# Building a minibinder around an arginine of SdhE

An arginine projects from a helix of SdhE, an FAD assembly factor from Hyphomicrobiales, right beside a phenylalanine. It offers a binder a charged tip to pair with and a long carbon stem to lean on. Our binder is an 86-residue helical miniprotein that meets this surface with its second and third helices.

Target sequence: MTTLDADAVRRRKISFRAWHRGTREMDLIMGRFADAELASLDAAALDSFEALMEQPDPDLYKWVSGEAPVPPDVDAAFLARIRDFHANSGALRG

Starting binder: SRRRELRRALRELVRLYDEADRNDIEAYRGEIYRTEDRILDLLSPNPWEEAMKILDLFSDPEVRRGMSPEEIEREIESFLRRIMGQ

A model of the two together, with the target as the first chain:
């Protein structure tokens, strides 16, 4: 029973922030992805998720939806993972 | 002290959430995150479940709106007593 508590806390923090964005739509986009995927993310993916949490909701929405191009300093592959999750899970069915 | 720093950070977090509710969370998100990180760092390594409960409590505008300033202070002091053993 080692450093799993620190990792678990990191993931709990990300989950908390994903569900407390500022709009119901962004809560669902980020929070449902976290509920489904967060446990399986490796360290690099967690770094990307944490960096995304710093971004404004309007920007996140446009990037996830494909409405705007992803800036070079943002992890486009990780955003694509979020987009694919919602396309496959039926969350985008409306 | 660690207790004094935690009290200050928890008070600051409540203030930031109140400001975000009145204004725009995007203007306060960074400060909120830094304050939350500070609280969690001061509580490292344990007890994270208690930490998440108080962060969740203070993030909810409906709950905060229902609490007087005195009740908020009591929640902070009760939390510090549980965590710090004082």
């Amino acid at each position: 029973m080692t450093t799993l508590d620190a990792d678990a806390v990191r993931r709990r923090k990300i989950s908390f922030r994903a569900w407390h964005r500022g709009t119901r739509e962004m809560d669902l986009i980020m929070g449902r992805f976290a509920d489904a995927e967060l446990a399986s993310l490796d360290a690099a993916a967690l770094d990307s998720f944490e960096a995304l949490m710093e971004q404004p909701d309007p920007d996140l929405y446009k990037w996830v939806s494909g409405e705007a191009p992803v800036p070079p300093d943002v992890d486009a592959a990780f955003l694509a993972r979020i987009r694919d999750f919602h396309a496959n899970s039926g969350a985008l069915r409306g | 002290s660690r207790r004094r720093e935690l009290r200050r950070a928890l008070r600051e977090l409540v203030r930031l959430y109140d400001e975000a509710d009145r204004n725009d969370i995007e203007a306060y998100r960074g400060e909120i995150y830094r304050t939350e990180d500070r609280i969690l760092d001061l509580l490292s390594p344990n007890p994270w479940e208690e930490a998440m409960k108080i962060l969740d409590l203070f993030s909810d505008p409906e709950v905060r709106r229902g609490m007087s300033p005195e009740e908020i202070e009591r929640e902070i002091e009760s939390f510090l007593r549980r965590i710090m053993g004082q």

Each step makes one or two swaps in the incumbent, the best binder so far. Nothing here is measured: the structures are predictions, and each effect on binding reflects how a model judges the interface.

## Helix 2 and the target's R17

Step 1 makes the swaps Y33R and L55I. The binder's Y33 lies against that arginine, R17, and the target's M53 and E54, with hydrogen bonds to R21 and the M53 backbone. L55 rests on the target's F16. Computed binding drops sharply, and the model cannot place the binder reliably. An arginine may be unwelcome among the target's own, though either swap could be responsible.

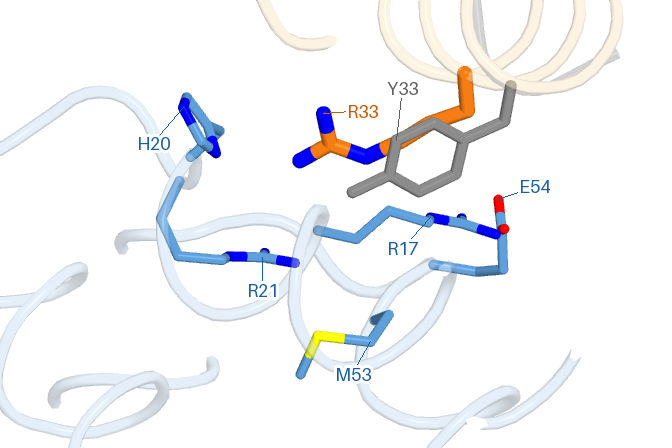
Y33R near the target's R17, R21, M53 and E54, with the old side chain gray, the new one orange and target residues blue. These views use one predicted model apiece and draw its polar contacts as dashes; the discussion ignores those that don't recur across predictions.

Step 2 pairs Y33W with E36D, shortening a glutamate that forms a salt bridge with the target's R17. Predicted affinity is much lower. The tryptophan still lies on R17 and M53 but lacks the tyrosine's hydrogen bonds to R21 and M53, while the aspartate only grazes F16 and R17. Both the missing hydroxyl and the shorter reach may matter.

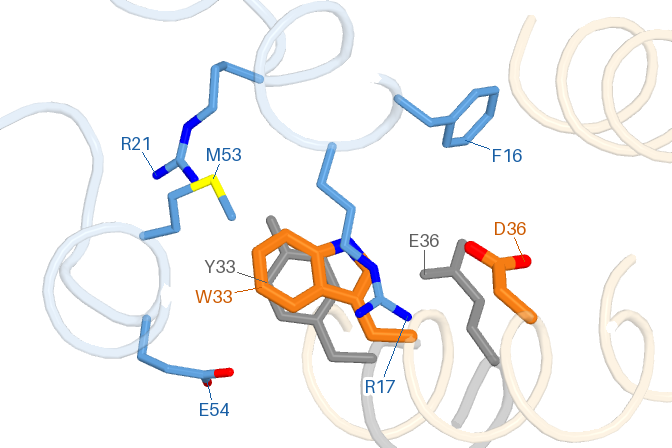
Y33W and E36D beside the target's F16, R17, R21, M53 and E54.

Step 3 tries Y33F and E36I at the same positions. Computed binding goes far down, leaving no trustworthy placement. Both swaps remove polar groups that engage the target, a plausible cost that cannot be divided between them.

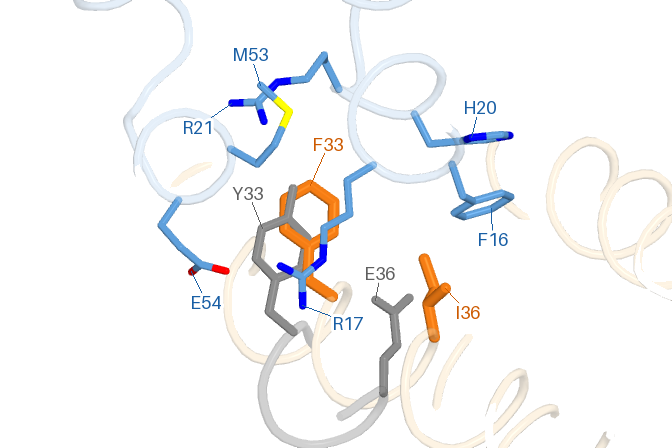
Y33F and E36I with the target's F16, R17, R21, M53 and E54.

## The flanks, from V9 to D57

Step 4 combines D37E and W48M. The binder's D37 makes salt bridges with the target's K13 and R17, and W48 covers the target's V9. Predicted affinity falls steeply, and the binder's position becomes uncertain. Glutamate keeps the charge, so its extra length or the loss of the tryptophan ring may be to blame.

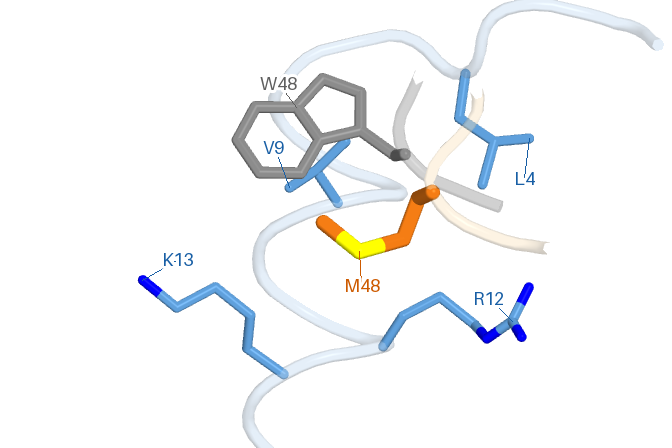
W48M among the target's L4, V9, R12 and K13.

In step 5, P45F replaces a proline at the start of helix 3 that has no lasting contact with the target. Computed binding is far weaker, with no dependable pose. The contacts do not explain this; perhaps proline helps shape the start of the helix.

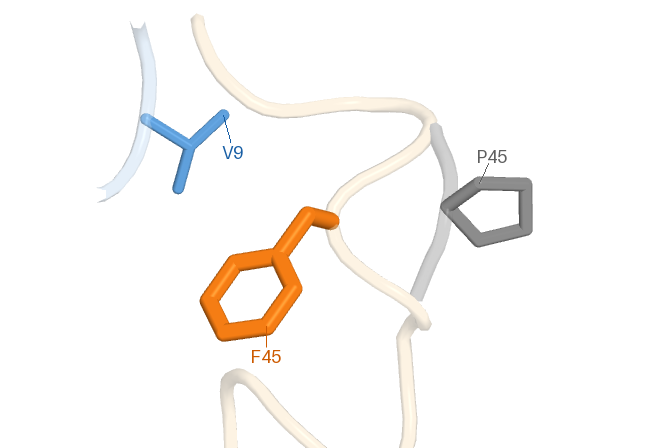
P45F near the target's V9, with the variant overlaid on the earlier design's pose.

Step 6 joins I25L to Y33R. The binder's I25 only brushes the target's R21 and G22, while Y33 nestles against R17. Predicted affinity is much lower, and no clear binding arrangement emerges. Y33R, shared with step 1, is the likelier cause, although neither step isolates it.

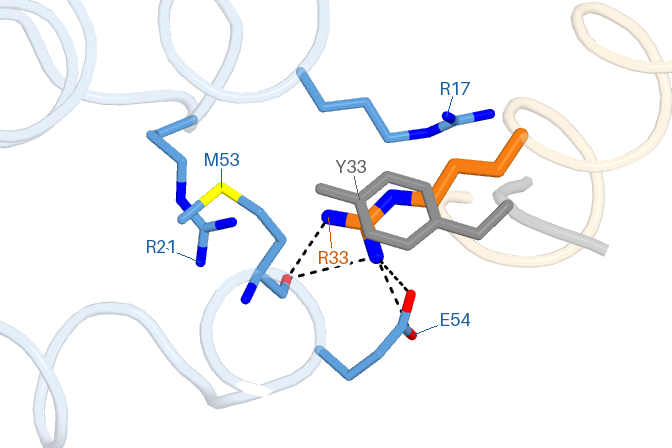
Y33R facing the target's R17, R21, M53 and E54.

Step 7 brings R29T and E49Q. The binder's R29 forms a salt bridge with the target's D57 and lies along R21, hydrogen-bonding to its backbone. E49 pairs with the target's R12. Computed binding goes down heavily and the pose is unresolved, possibly because each swap removes a paired charge.

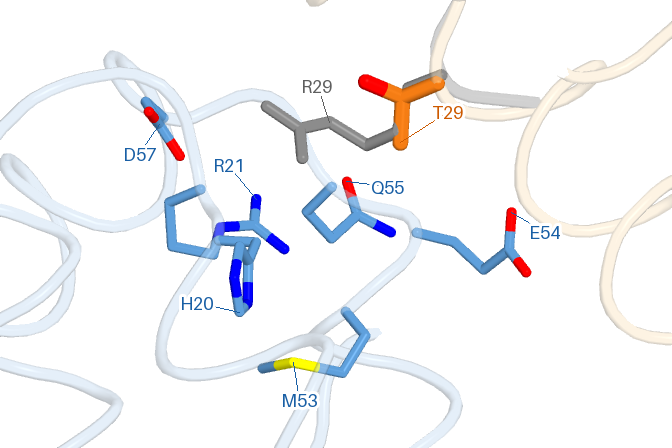
R29T near the target's R21 and D57, with the variant overlaid on the earlier design's pose.

Step 8 changes that binder arginine alone, with R29W. Predicted affinity plunges, and the model finds no convincing fit. Tryptophan has bulk but no charge to offer the target's D57, which suggests that size cannot substitute here.

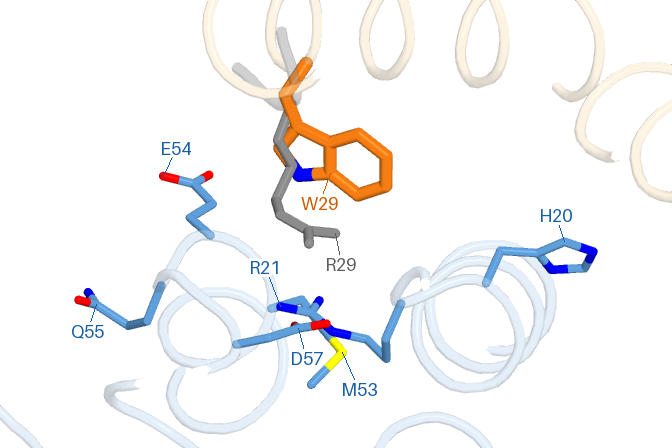
R29W beside the target's H20, R21 and D57.

## The polar contacts around R17 and R21

Step 9 is E36Q, turning the acid that pairs with the target's R17 into an amide. Computed binding goes up, and this design becomes the incumbent. Q36 meets R17 through a hydrogen bond. With the binder's D37 already supplying negative charge, a neutral partner of the same length may be easier to draw out of water.

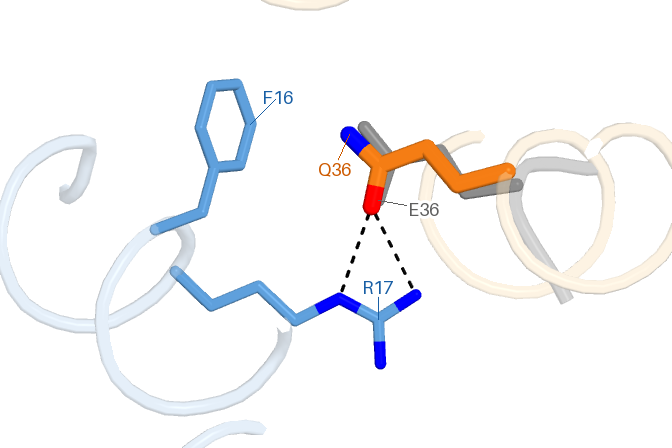
E36Q next to the target's F16 and R17.

With Q36 carried forward, step 10 tries Y33T and E49D, altering the ring against the target's R17 and the salt bridge to its R12. Predicted affinity is far lower, and the docking is unreliable. Both replacements are shorter and may fail to reach their partners.

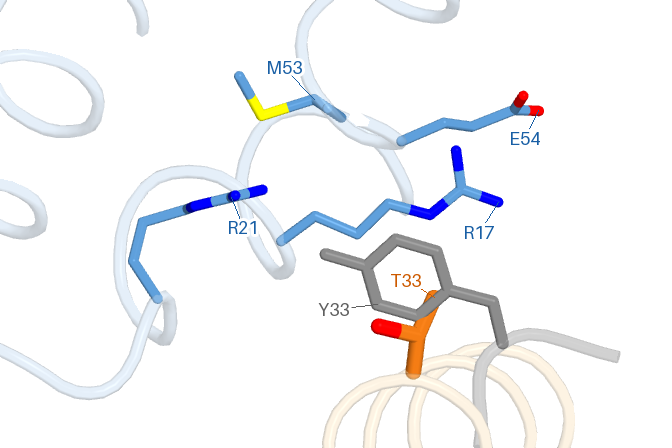
Y33T with the target's R17, R21, M53 and E54.

Step 11, R29P, replaces the arginine linking the target's R21 and D57. The result is a large fall in computed binding, with no settled pose. Proline cannot make the arginine's polar contacts and probably distorts helix 2 as well.

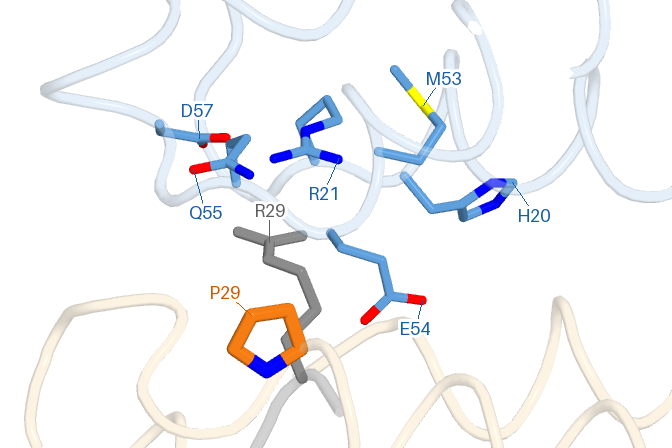
R29P near the target's H20, R21 and D57.

Step 12 makes R34P and P45L. In the incumbent, R34 forms a salt bridge with the target's E54, and P45 now touches the target's T3. Predicted affinity is much lower. P34 holds no stable contact, L45 meets the target's V9, and the binder's R29 stops leaning on R21. A mid-helix proline is a likely culprit, but step 5 suggests that losing P45 could also contribute.

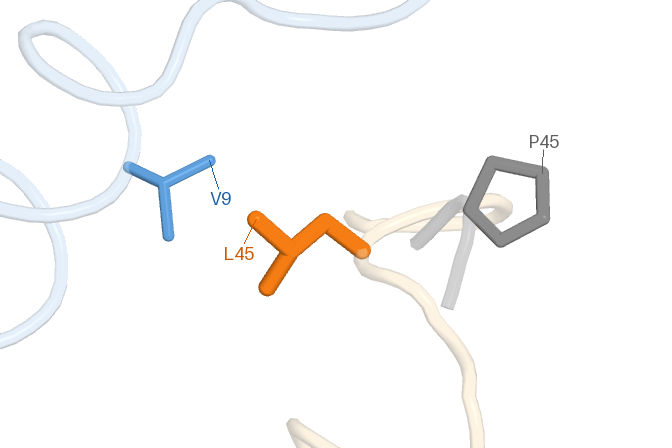
P45L by the target's V9, with the old binder overlaid on the new pose.

## The surface around F16 and K13

Step 13 tests L55M, at the leucine resting on the target's F16. Computed binding goes down sharply. Methionine still touches F16, but other contacts disappear: binder R29 against target R21, binder R34 with target E54, and binder W48 against target L4. Leucine's branched shape may help seat the whole binder.

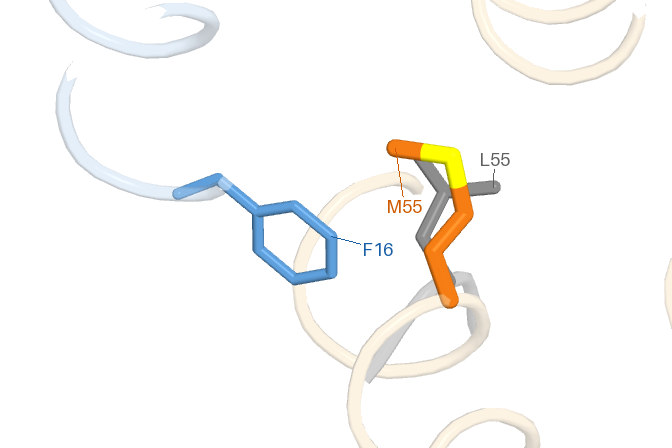
L55M beside the target's F16.

In step 14, L40F enlarges the leucine lying along the target's K13. Predicted affinity is lower, though the loss is milder than in step 13. The phenylalanine keeps that contact, while the binder's W48 leaves the target's R12. The added bulk may nudge neighboring side chains apart.

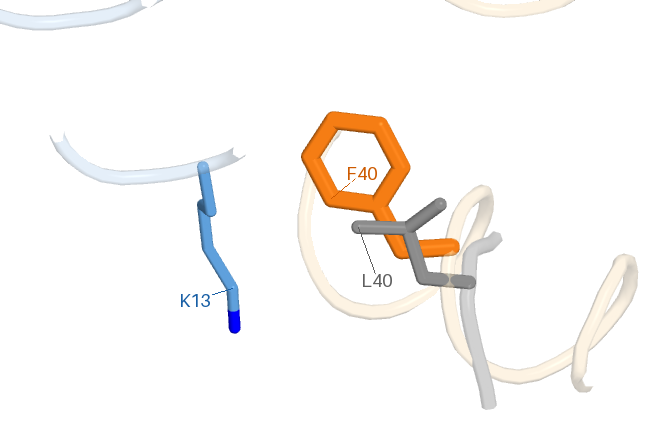
L40F beside the target's K13.

Step 15 combines Q36L and D56Q, whose original side chains hydrogen-bond to the target's R17 and H20, respectively. Computed binding falls a long way, and the placement is doubtful. Leucine's side chain cannot hydrogen-bond, and glutamine changes both length and charge at 56; either could hurt.

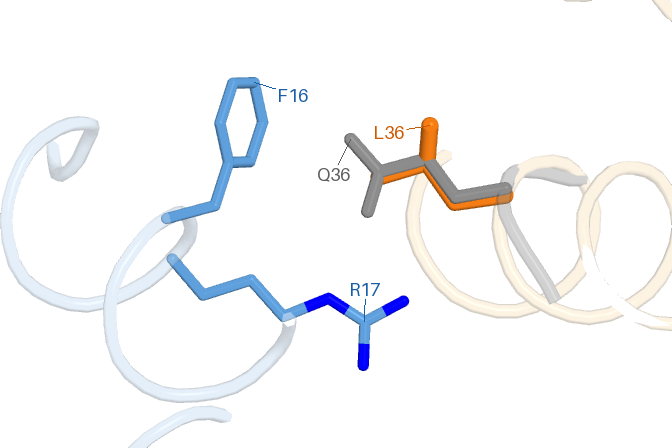
Q36L near the target's F16 and R17, with the variant overlaid on the earlier design's pose.

Step 16 tries R29Q, again at the partner of the target's D57 and R21. Predicted affinity is far lower, with no credible pose. Glutamine can donate hydrogen bonds, so this result, together with the other swaps at 29, points to a need for arginine's charge and reach.

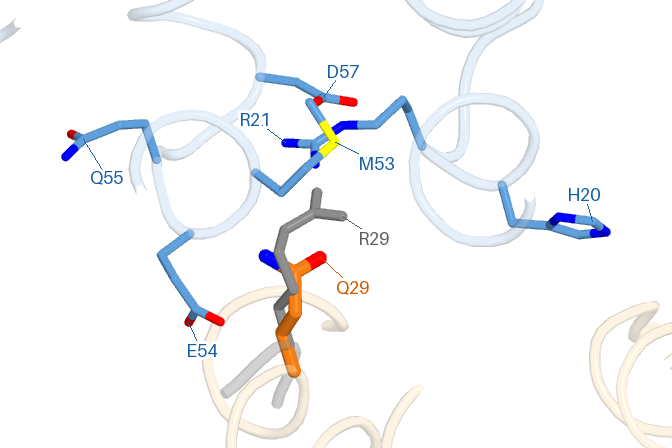
R29Q with the target's H20, R21 and D57.

Step 17 pairs Y33W with M52T, changing the tyrosine on the target's R17 and a methionine on its F16. Computed binding drops steeply. Both new residues keep those contacts, but the tryptophan makes no hydrogen bond to the target's R21. The binder's R34, Q36 and W48 also lose their holds on E54, R17 and V9, respectively. The larger ring may shift helix 2, though threonine could share the blame.

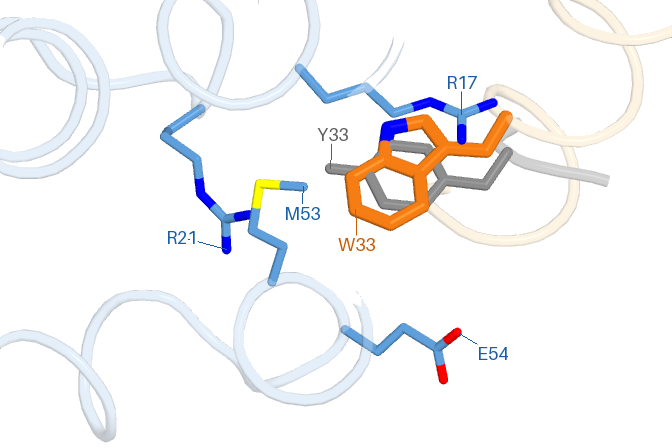
Y33W among the target's R17, R21, M53 and E54.

Step 18, M52F, changes only the methionine on the target's F16. Predicted affinity is higher, and F52 joins Q36 in the incumbent. The ring touches the target's R12 and K13 as well as F16. A broad, rigid side chain probably fills the space between their carbon stems and the aromatic ring more fully.

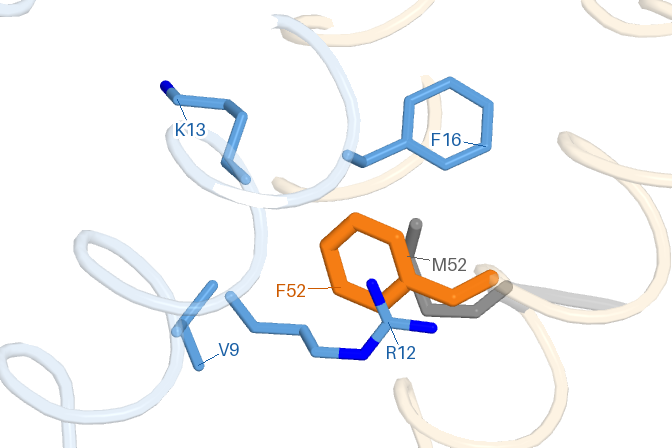
M52F with the target's V9, R12, K13 and F16.

## The target's N-terminal end

Step 19 makes P47A and W48V. The binder's P47 touches the target's M1, and W48 sits on the target's L4 and V9. Computed binding goes up, and both swaps are kept. A47 has no persistent contact, while V48 still reaches L4 and V9. A small hydrophobic residue may suffice with F52 nearby, or alanine may relax the backbone; this step cannot separate the two.

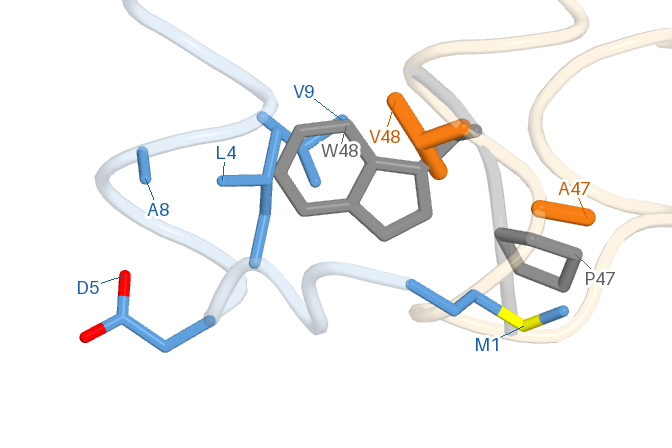
W48V and P47A near the target's M1, L4 and V9.

## What SdhE wants from a binder

The best design overall carries E36Q, P47A, W48V and M52F, and its predicted affinity is much higher than the starting binder's.

Final binder: SRRRELRRALRELVRLYDEADRNDIEAYRGEIYRTQDRILDLLSPNAVEEAFKILDLFSDPEVRRGMSPEEIEREIESFLRRIMGQ

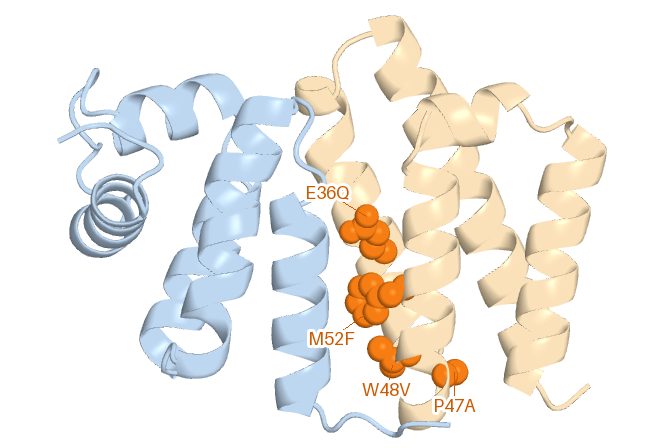
The whole final complex, with the target pale blue, the binder pale orange and side chains that differ from the start as orange spheres.

On helix 2, the predictions favor precise polar chemistry. Arginine at 29 has the clearest support, reaching the target's D57 and R21 backbone. Tyrosine at 33 supplies a ring for the target's R17, M53 and E54 and a hydrogen bond for R21, although it is only ever replaced alongside another swap. Position 36 prefers glutamine to glutamate, beside an aspartate at 37 that pairs with the target's K13 and R17. At 40, leucine suits K13 better than phenylalanine does.

On helix 3, they favor hydrophobic side chains of particular shapes: phenylalanine at 52 and leucine at 55 against the target's F16, and valine at 48, tested together with alanine at 47, against its L4 and V9. The binder's E49 and D56 border this patch, meeting the target's R12 and H20.

The predictions argue against replacing the binder's R29, Y33 or P45, putting proline into helix 2, or trading L55 for methionine. Even a conservative swap that keeps its local contact can lower computed binding, so the rest of the interface needs checking too.